# Fitting a nanobody to the strands of a WD40 repeat protein

How does a binder grip a surface made largely of β-strands? Such a site mixes greasy side chains, which favor being covered, with backbone groups and charges that need partners once water is displaced. That is the problem posed by this target, a WD40 repeat domain-containing protein from an unclassified Nostoc, of which the sequence here may be a single domain.

Target: MWDSIESLAISPDGKILICGNYDGTIKLWSLEQGKLLHTWRDGSSSVLGLALSRDGKTLASSNEDSTIHIWQFK

Starting nanobody (VHH): QVQLVESGGGLVQAGASLRLSCAASGSSLGSGSVVIGWYRQAPGKQRELVAAILFLRGRTNYADSVKGRFTISRDRAKNMVYLQMNSLKPEDTAVYYCNFRLFYGDEVRNSWGQGTQVTVSS

The predicted pose of the binder on its target:
């Protein structure tokens, strides 16, 4: 429940799974390595939706508290 | 712990549809951290994830190459996951694998089916 995955996005190359969690964190997983790569806090409410740009560099999150966050990757 | 059996593959003409099924068995399917995915591997290419579903909540995500054409779904009562493939193209030709992932702490536990061949002729 509080550790549940609420949303997901797939990287363009299919190798990274991005998970939005009930606790407000976003986690990046390597599907090939089976390992957690990165975790960050998106906010204090559940991450209900994720959308990743076609180039894989921009992630939008939608949250239970009705906020939207934009994350940029290099 | 989790066994996966795919079915529904075959040879079809371009523009046709196919529905793949994945029967899952095991005790961990009730977790909110289970992702079931469909992967494919074409000859000479790396295996790629094409669709994923959060088994409990039903949220989905798709690779760009299949958006609008493929639909992943599940039946929780029957422990089934489906891939409806419409408007098939020759480039969809591949072995399609069902995959179970359980995300636990900083680990992921993985299970794979044996695969089912999909061949799309022009």

Residues are numbered sequentially along each chain, without an antibody numbering scheme. Every structure and outcome below is a computed prediction, not a laboratory measurement.

At the start, the nanobody's CDR2 loop lies along target residues I5 to I10, CDR1 meets the target near I5, and CDR3 reaches target W29, L31, G34 and L36. Each mutant is made from, and compared with, the best design so far. Replacements always refer to the binder.

## Around the three loops

What does Y104E do in CDR3? The prediction is essentially unchanged, and the starting design stays. Neither tyrosine nor glutamate keeps up a contact with the target, which probably explains why such different side chains are interchangeable. Binder S33 loses its contacts with target D3 and I5 at no apparent cost.

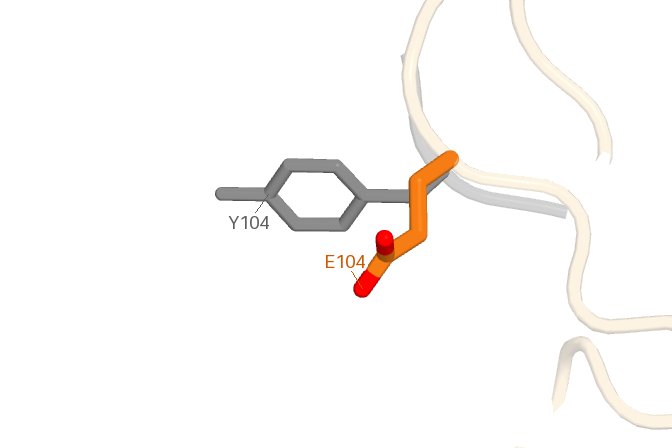
Y104E, with no target residue near enough to draw; close-ups show the old side chain in gray, the new one in orange and target residues in blue. Each close-up shows one of several predicted models, with close polar atoms joined by dashes; the description keeps to bonds found in a majority of the models.

How does S33N+F103R, spanning CDR1 and CDR3, fare? It comes out far behind in the prediction and is dropped. Binder S33 had hydrogen-bonded to the target's D3 backbone and touched I5, while F103 rested against target I5, L17 and W29. The mutant cannot be placed reliably on the target. A charge in that hydrophobic patch is a plausible cause, but the two replacements are not tested separately.

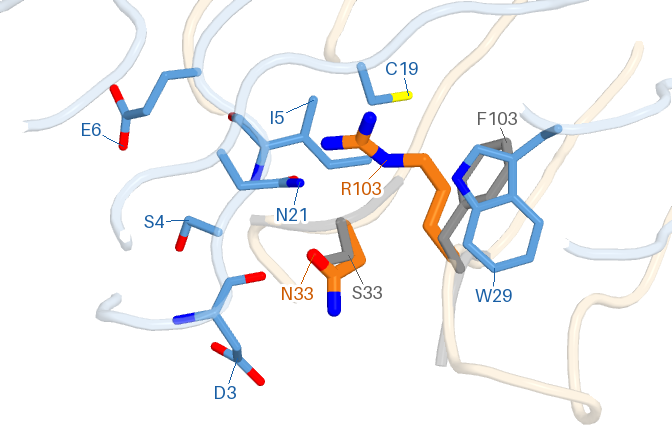
S33N+F103R laid onto the earlier design's pose, near target D3, I5, C19 and W29.

Does T60S, which removes a methyl group in CDR2, matter? It is predicted to be helpful and becomes part of the best design so far. Threonine only grazed target L8, and serine has no lasting contact. Binder S33 also leaves target I5, and binder N61 loses its hydrogen bond to the target's I10 backbone. These contacts do not explain the gain.

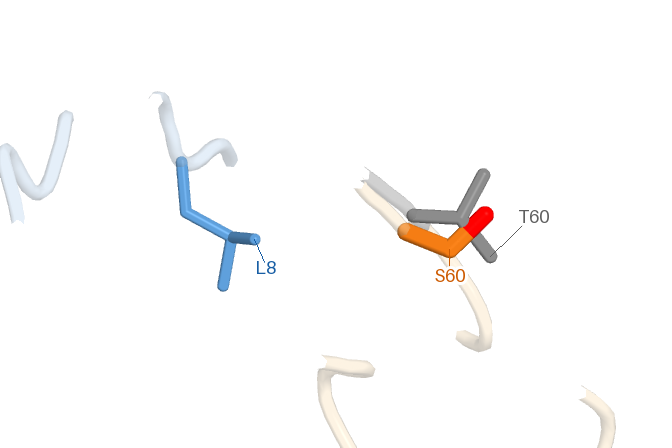
T60S beside target L8.

What happens with R101M in CDR3? The mutant comes out far ahead in the prediction, so methionine is kept. Arginine lay against target L31, which methionine merely brushes. The gains appear elsewhere: binder D106 and V108 form backbone-to-backbone hydrogen bonds with target L36 and G34, and binder R59 forms a salt bridge with target E6, although S33 loses its bond to target D3. Removing a long, charged side chain from beside a leucine may let CDR3 settle against the target's backbone.

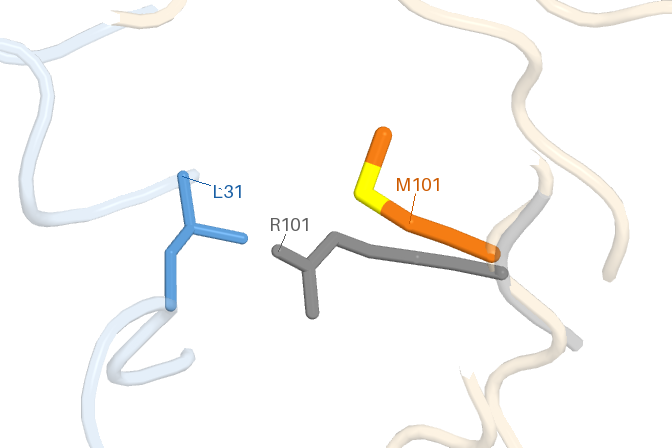
R101M beside target L31.

## CDR3 positions 104 and 107

Is anything gained by E107M? It is predicted to be harmless but no better, and is not kept. Glutamate skimmed target W29, G34 and K35, whereas methionine lies against K35, whose long side chain offers a nonpolar surface. Binder L49 picks up target G14 and N61 slips off target I10, with no net effect.

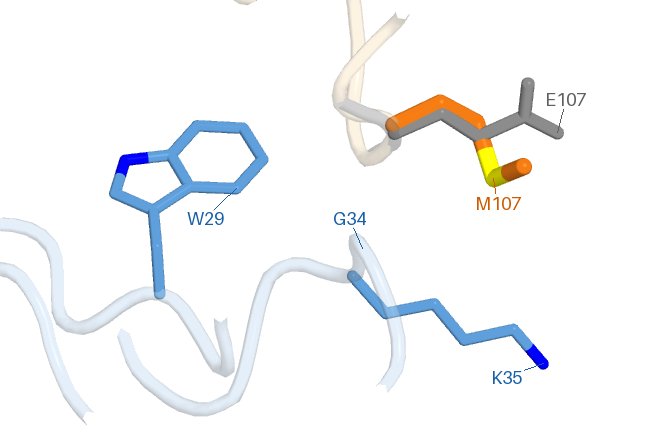
E107M near target W29, G34 and K35.

And Y104F, which takes away a hydroxyl group? The prediction stays level, so tyrosine remains. Phenylalanine finds no steady partner on the target either. Together with the glutamate mutant, this suggests that position 104 lies outside the working interface.

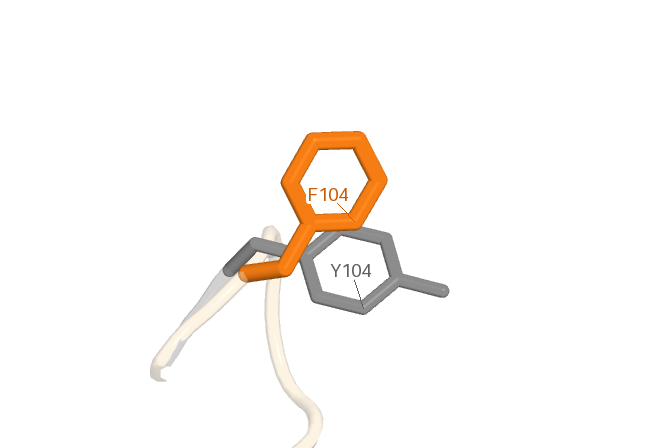
Y104F, with no target residue near enough to draw.

What about a large ring, with E107W? This comes out even in the prediction, and glutamate stays. Like methionine, tryptophan trades the light glutamate contacts for a place against target K35, and binder N61 again leaves target I10. The position seems to have room for bulk without rewarding it.

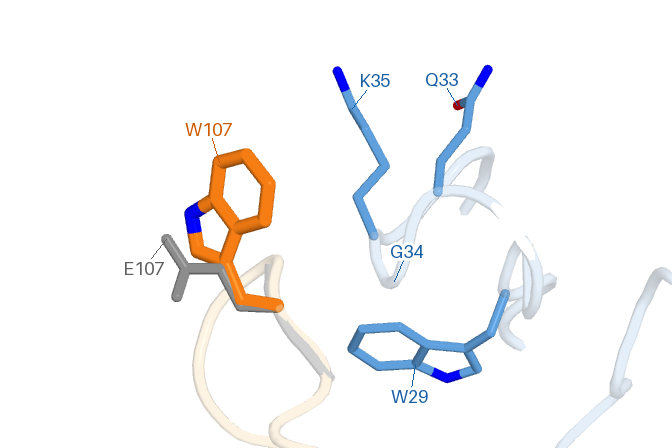
E107W near target W29, Q33, G34 and K35.

## CDR2 and the target around E6

How is L54Y received? It is predicted to be very harmful and is discarded. Leucine spans target I5, E6 and L8, but tyrosine holds only I5. Binder R59 moves against target E6, yet G32 loses its backbone hydrogen bond to target I5, V35 leaves target L8, and F103 leaves I5. The ring probably fits poorly where leucine sat, disturbing contacts in all three loops.

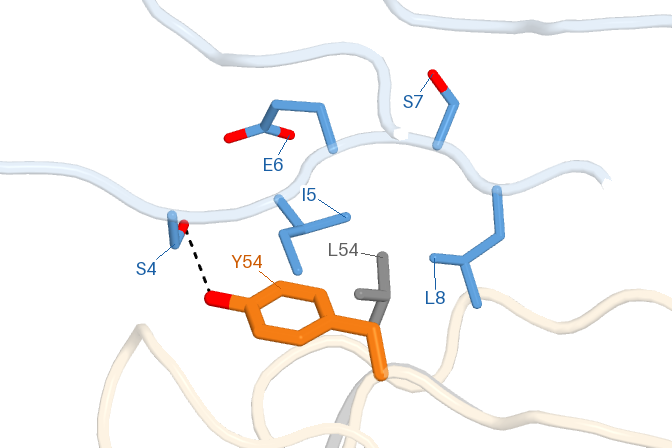
L54Y against target S4 to L8.

Does R59K, which keeps the positive charge, change anything? The prediction hardly moves, and arginine is retained. Arginine gave target E6 both a backbone hydrogen bond and a salt bridge. Lysine instead bonds to the backbone of target L48, so that salt bridge appears dispensable.

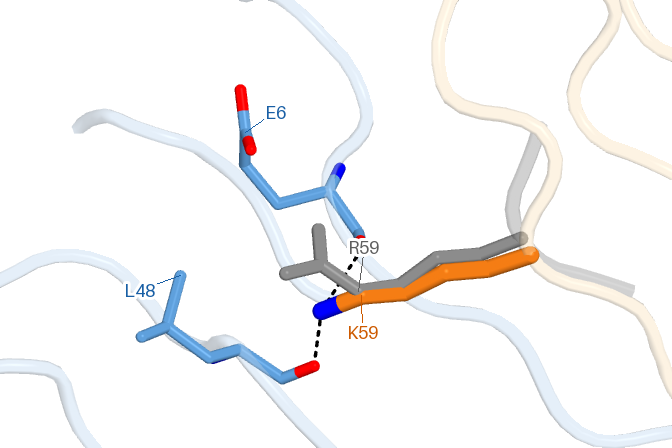
R59K near target E6 and L48.

What if R59Y removes the charge altogether? This is predicted to be harmless, with no advantage to carry forward. Tyrosine gives up the links to target E6, rests on target S7, L8 and G49, and hydrogen-bonds to the L50 backbone. Binder R57 takes over bonding to the E6 backbone, while N61 leaves target I10. Each residue tried at 59 finds a backbone partner, which may explain the tolerance.

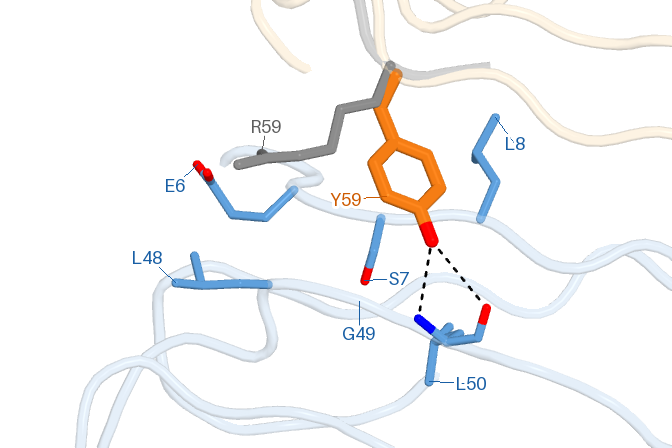
R59Y among target E6, S7, L8, G49 and L50.

Where does R57K land? It ties in the prediction, leaving arginine in place. Lysine preserves the salt bridge to target E6 and also lies against that residue. Either positive side chain seems able to serve this glutamate.

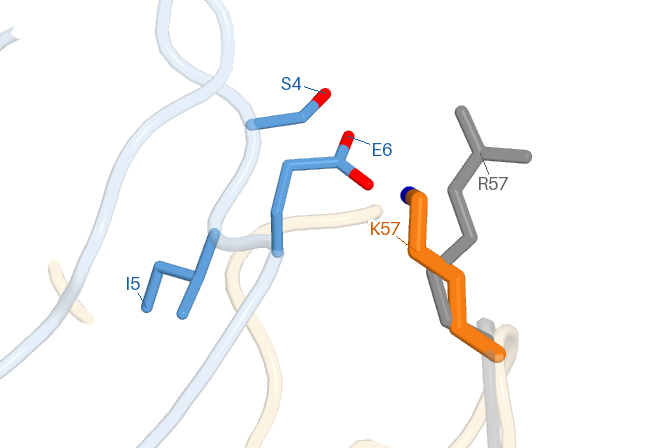
R57K near target S4, I5 and E6.

## The surfaces at target L8 and L31

What comes of N61Q+M101F, in CDR2 and CDR3? The pair falls far behind in the prediction and is not adopted. Asparagine hydrogen-bonded to the backbone of target L8 and I10. The longer glutamine still covers L8, A9 and I10 but bonds only to L8. Phenylalanine presses more fully on target L31 than methionine did, and binder R59 loses its salt bridge to target E6. Either larger side chain might strain the fit, so neither can be singled out.

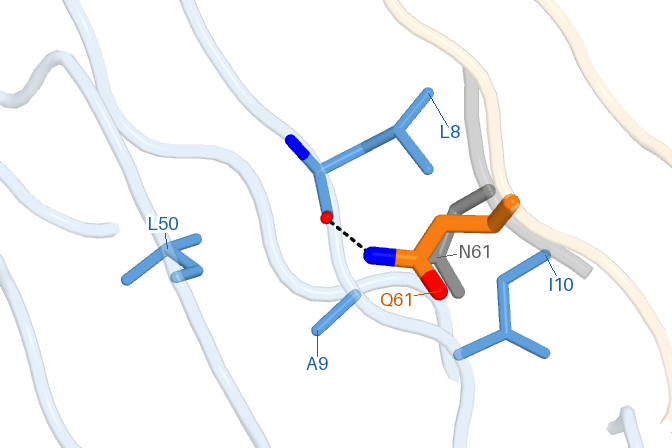
N61Q beside target L8, A9, I10 and L50.

How does N61V+V108I, in the same two loops, compare? It comes out ahead in the prediction, and both replacements enter the best design so far. Valine gives up the hydrogen bonds of asparagine but still covers target L8, A9 and I10, a nonpolar stretch that plausibly suits it. Isoleucine keeps valine's contacts with target W29 and G34, including the backbone bond, and also reaches L31. Binder V35 leaves target L8, and the salt bridge from R59 to target E6 disappears. This mutant alone cannot apportion the credit.

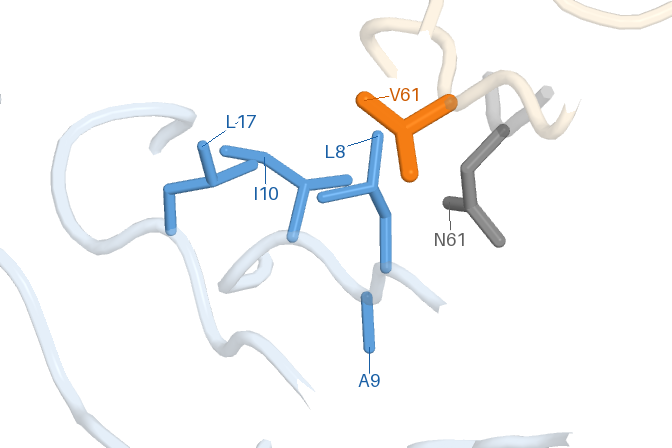
N61V beside target L8, A9, I10 and L17.

What is the effect of L54W in CDR2? The prediction puts it far behind, and leucine stays. Tryptophan touches target I5 and E6 but loses L8. As with tyrosine, a broad, rigid ring seems unable to reproduce the fit of leucine's branched tip.

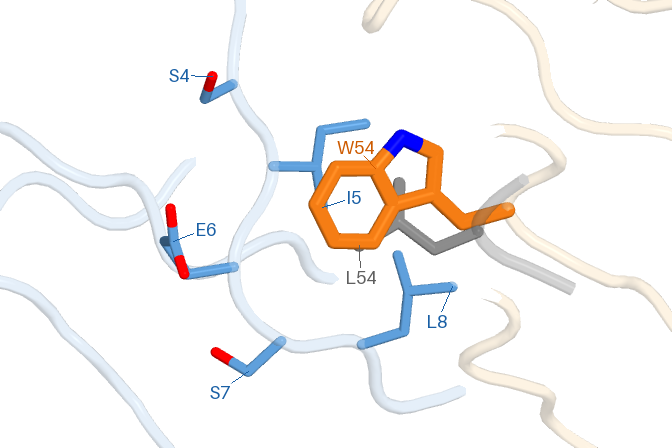
L54W against target S4 to L8.

Can CDR3 take the polar pair M101N+I108T? It is predicted to be harmful and is set aside. Asparagine loses methionine's light touch on target L31. Threonine also lets go of L31, though it keeps W29 and G34 and adds a hydrogen bond to the G34 backbone. Binder L54 slips off target L8 as well. Reduced nonpolar cover may outweigh the new bond, but the share of each replacement is unknown.

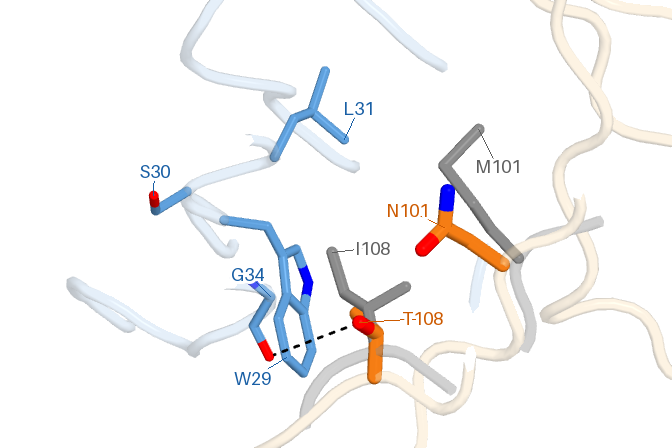
M101N+I108T near target W29, S30, L31 and G34.

## Target W29 to K35, and the strand at I5

Does shortening the acid with E107D register? The prediction is unmoved, and glutamate remains. In the best design so far, E107 lies against target K35 and forms a salt bridge with it, and aspartate does both too. Since uncharged residues were tolerated here earlier, the bridge probably contributes little.

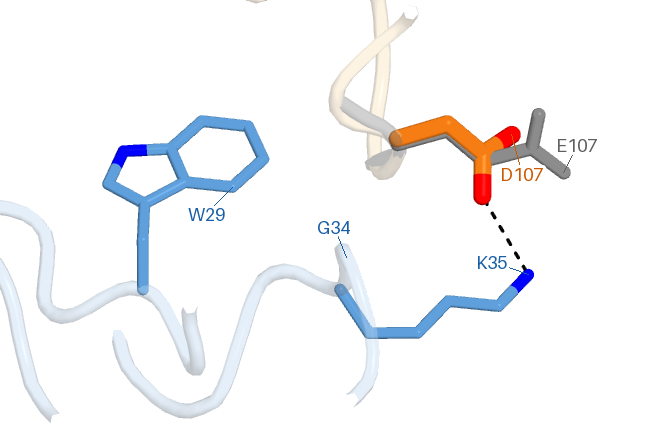
E107D near target W29, G34 and K35.

What follows from I108V, which restores the original residue? It is predicted to be harmless, and isoleucine stays. Valine keeps target W29 and G34, including the backbone bond, but misses L31, which binder F103 now touches. Binder E107 eases away from target K35. Because undoing V108I costs nothing evident, N61V is the likelier source of that pair's gain.

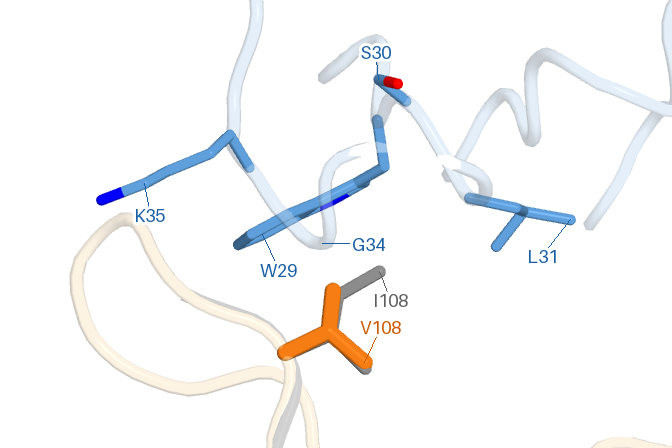
I108V near target W29, L31, G34 and K35.

How does a positive charge do in CDR2, with L54R? It comes out behind in the prediction and is not kept. Arginine touches target I5 and E6, hydrogen-bonds to the I5 backbone and forms a salt bridge with E6, but it loses L8. Binder V35 regains target L8, while I108 leaves target L31. Every replacement at 54 gives up L8, suggesting that leucine's fit there matters more than added polar bonds.

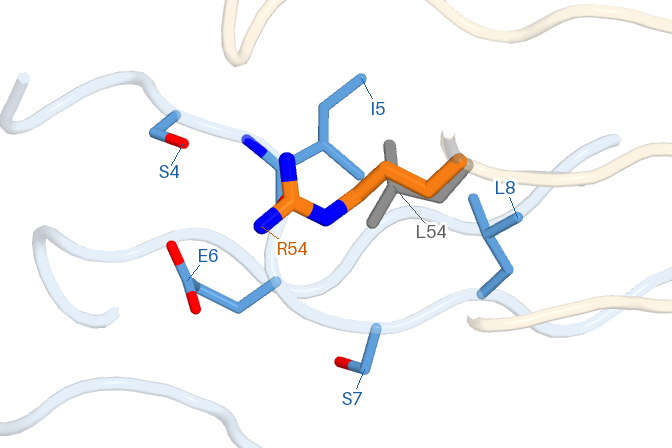
L54R against target S4 to L8.

What do the opposite charges of G105R+I108E bring to CDR3? They are predicted to be harmful, so neither is retained. Glycine grazed target W29, and arginine only grazes W29 and L36. Glutamate keeps the contact and backbone bond with target G34 but abandons W29 and L31. Binder F103 reaches L31, and E107 eases off target K35. Uncovering W29 is a plausible cost, though the loss of glycine's flexibility could also contribute.

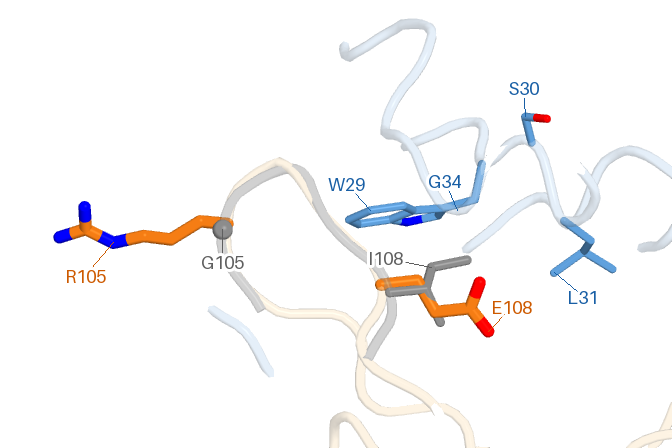
G105R+I108E near target W29, S30, L31 and G34.

## The whole interface

The best design overall carries T60S+N61V+R101M+V108I. It comes out far ahead of the start in the prediction, with a confidently modelled interface.

Final nanobody: QVQLVESGGGLVQAGASLRLSCAASGSSLGSGSVVIGWYRQAPGKQRELVAAILFLRGRSVYADSVKGRFTISRDRAKNMVYLQMNSLKPEDTAVYYCNFMLFYGDEIRNSWGQGTQVTVSS

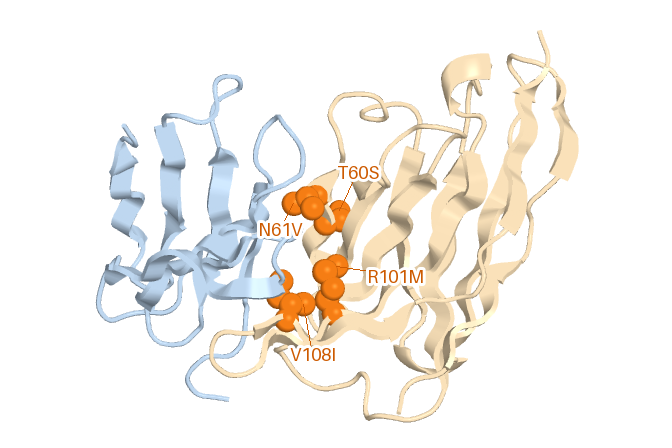
The final complex, with the target in pale blue, the binder in pale orange and the side chains that differ from the start as orange spheres.

The predictions favor well-fitted nonpolar side chains over the target's hydrophobic surfaces. Binder L54 spans target I5, E6 and L8, and V61 covers L8 to I10, with framework L49 also on I10. F103 sits on target I5, L17 and W29, while isoleucine or valine at 108 covers W29. Methionine is favored over arginine at 101, and serine over threonine at 60, the latter for no visible reason.

Backbone hydrogen bonds join binder G32, D106 and I108 to target I5, L36 and G34, respectively. Around this core the predictions are permissive: position 57 takes either arginine or lysine beside target E6, and 59, 104 and 107 accept quite different side chains.

The clearest things to avoid are aromatic rings and arginine at 54. On the weaker evidence of paired replacements, the predictions also disfavor a charge at 103, polar or charged residues at 108, and enlarging 61 and 101 together. An extra hydrogen bond or salt bridge is not expected to repay the loss of a close nonpolar fit.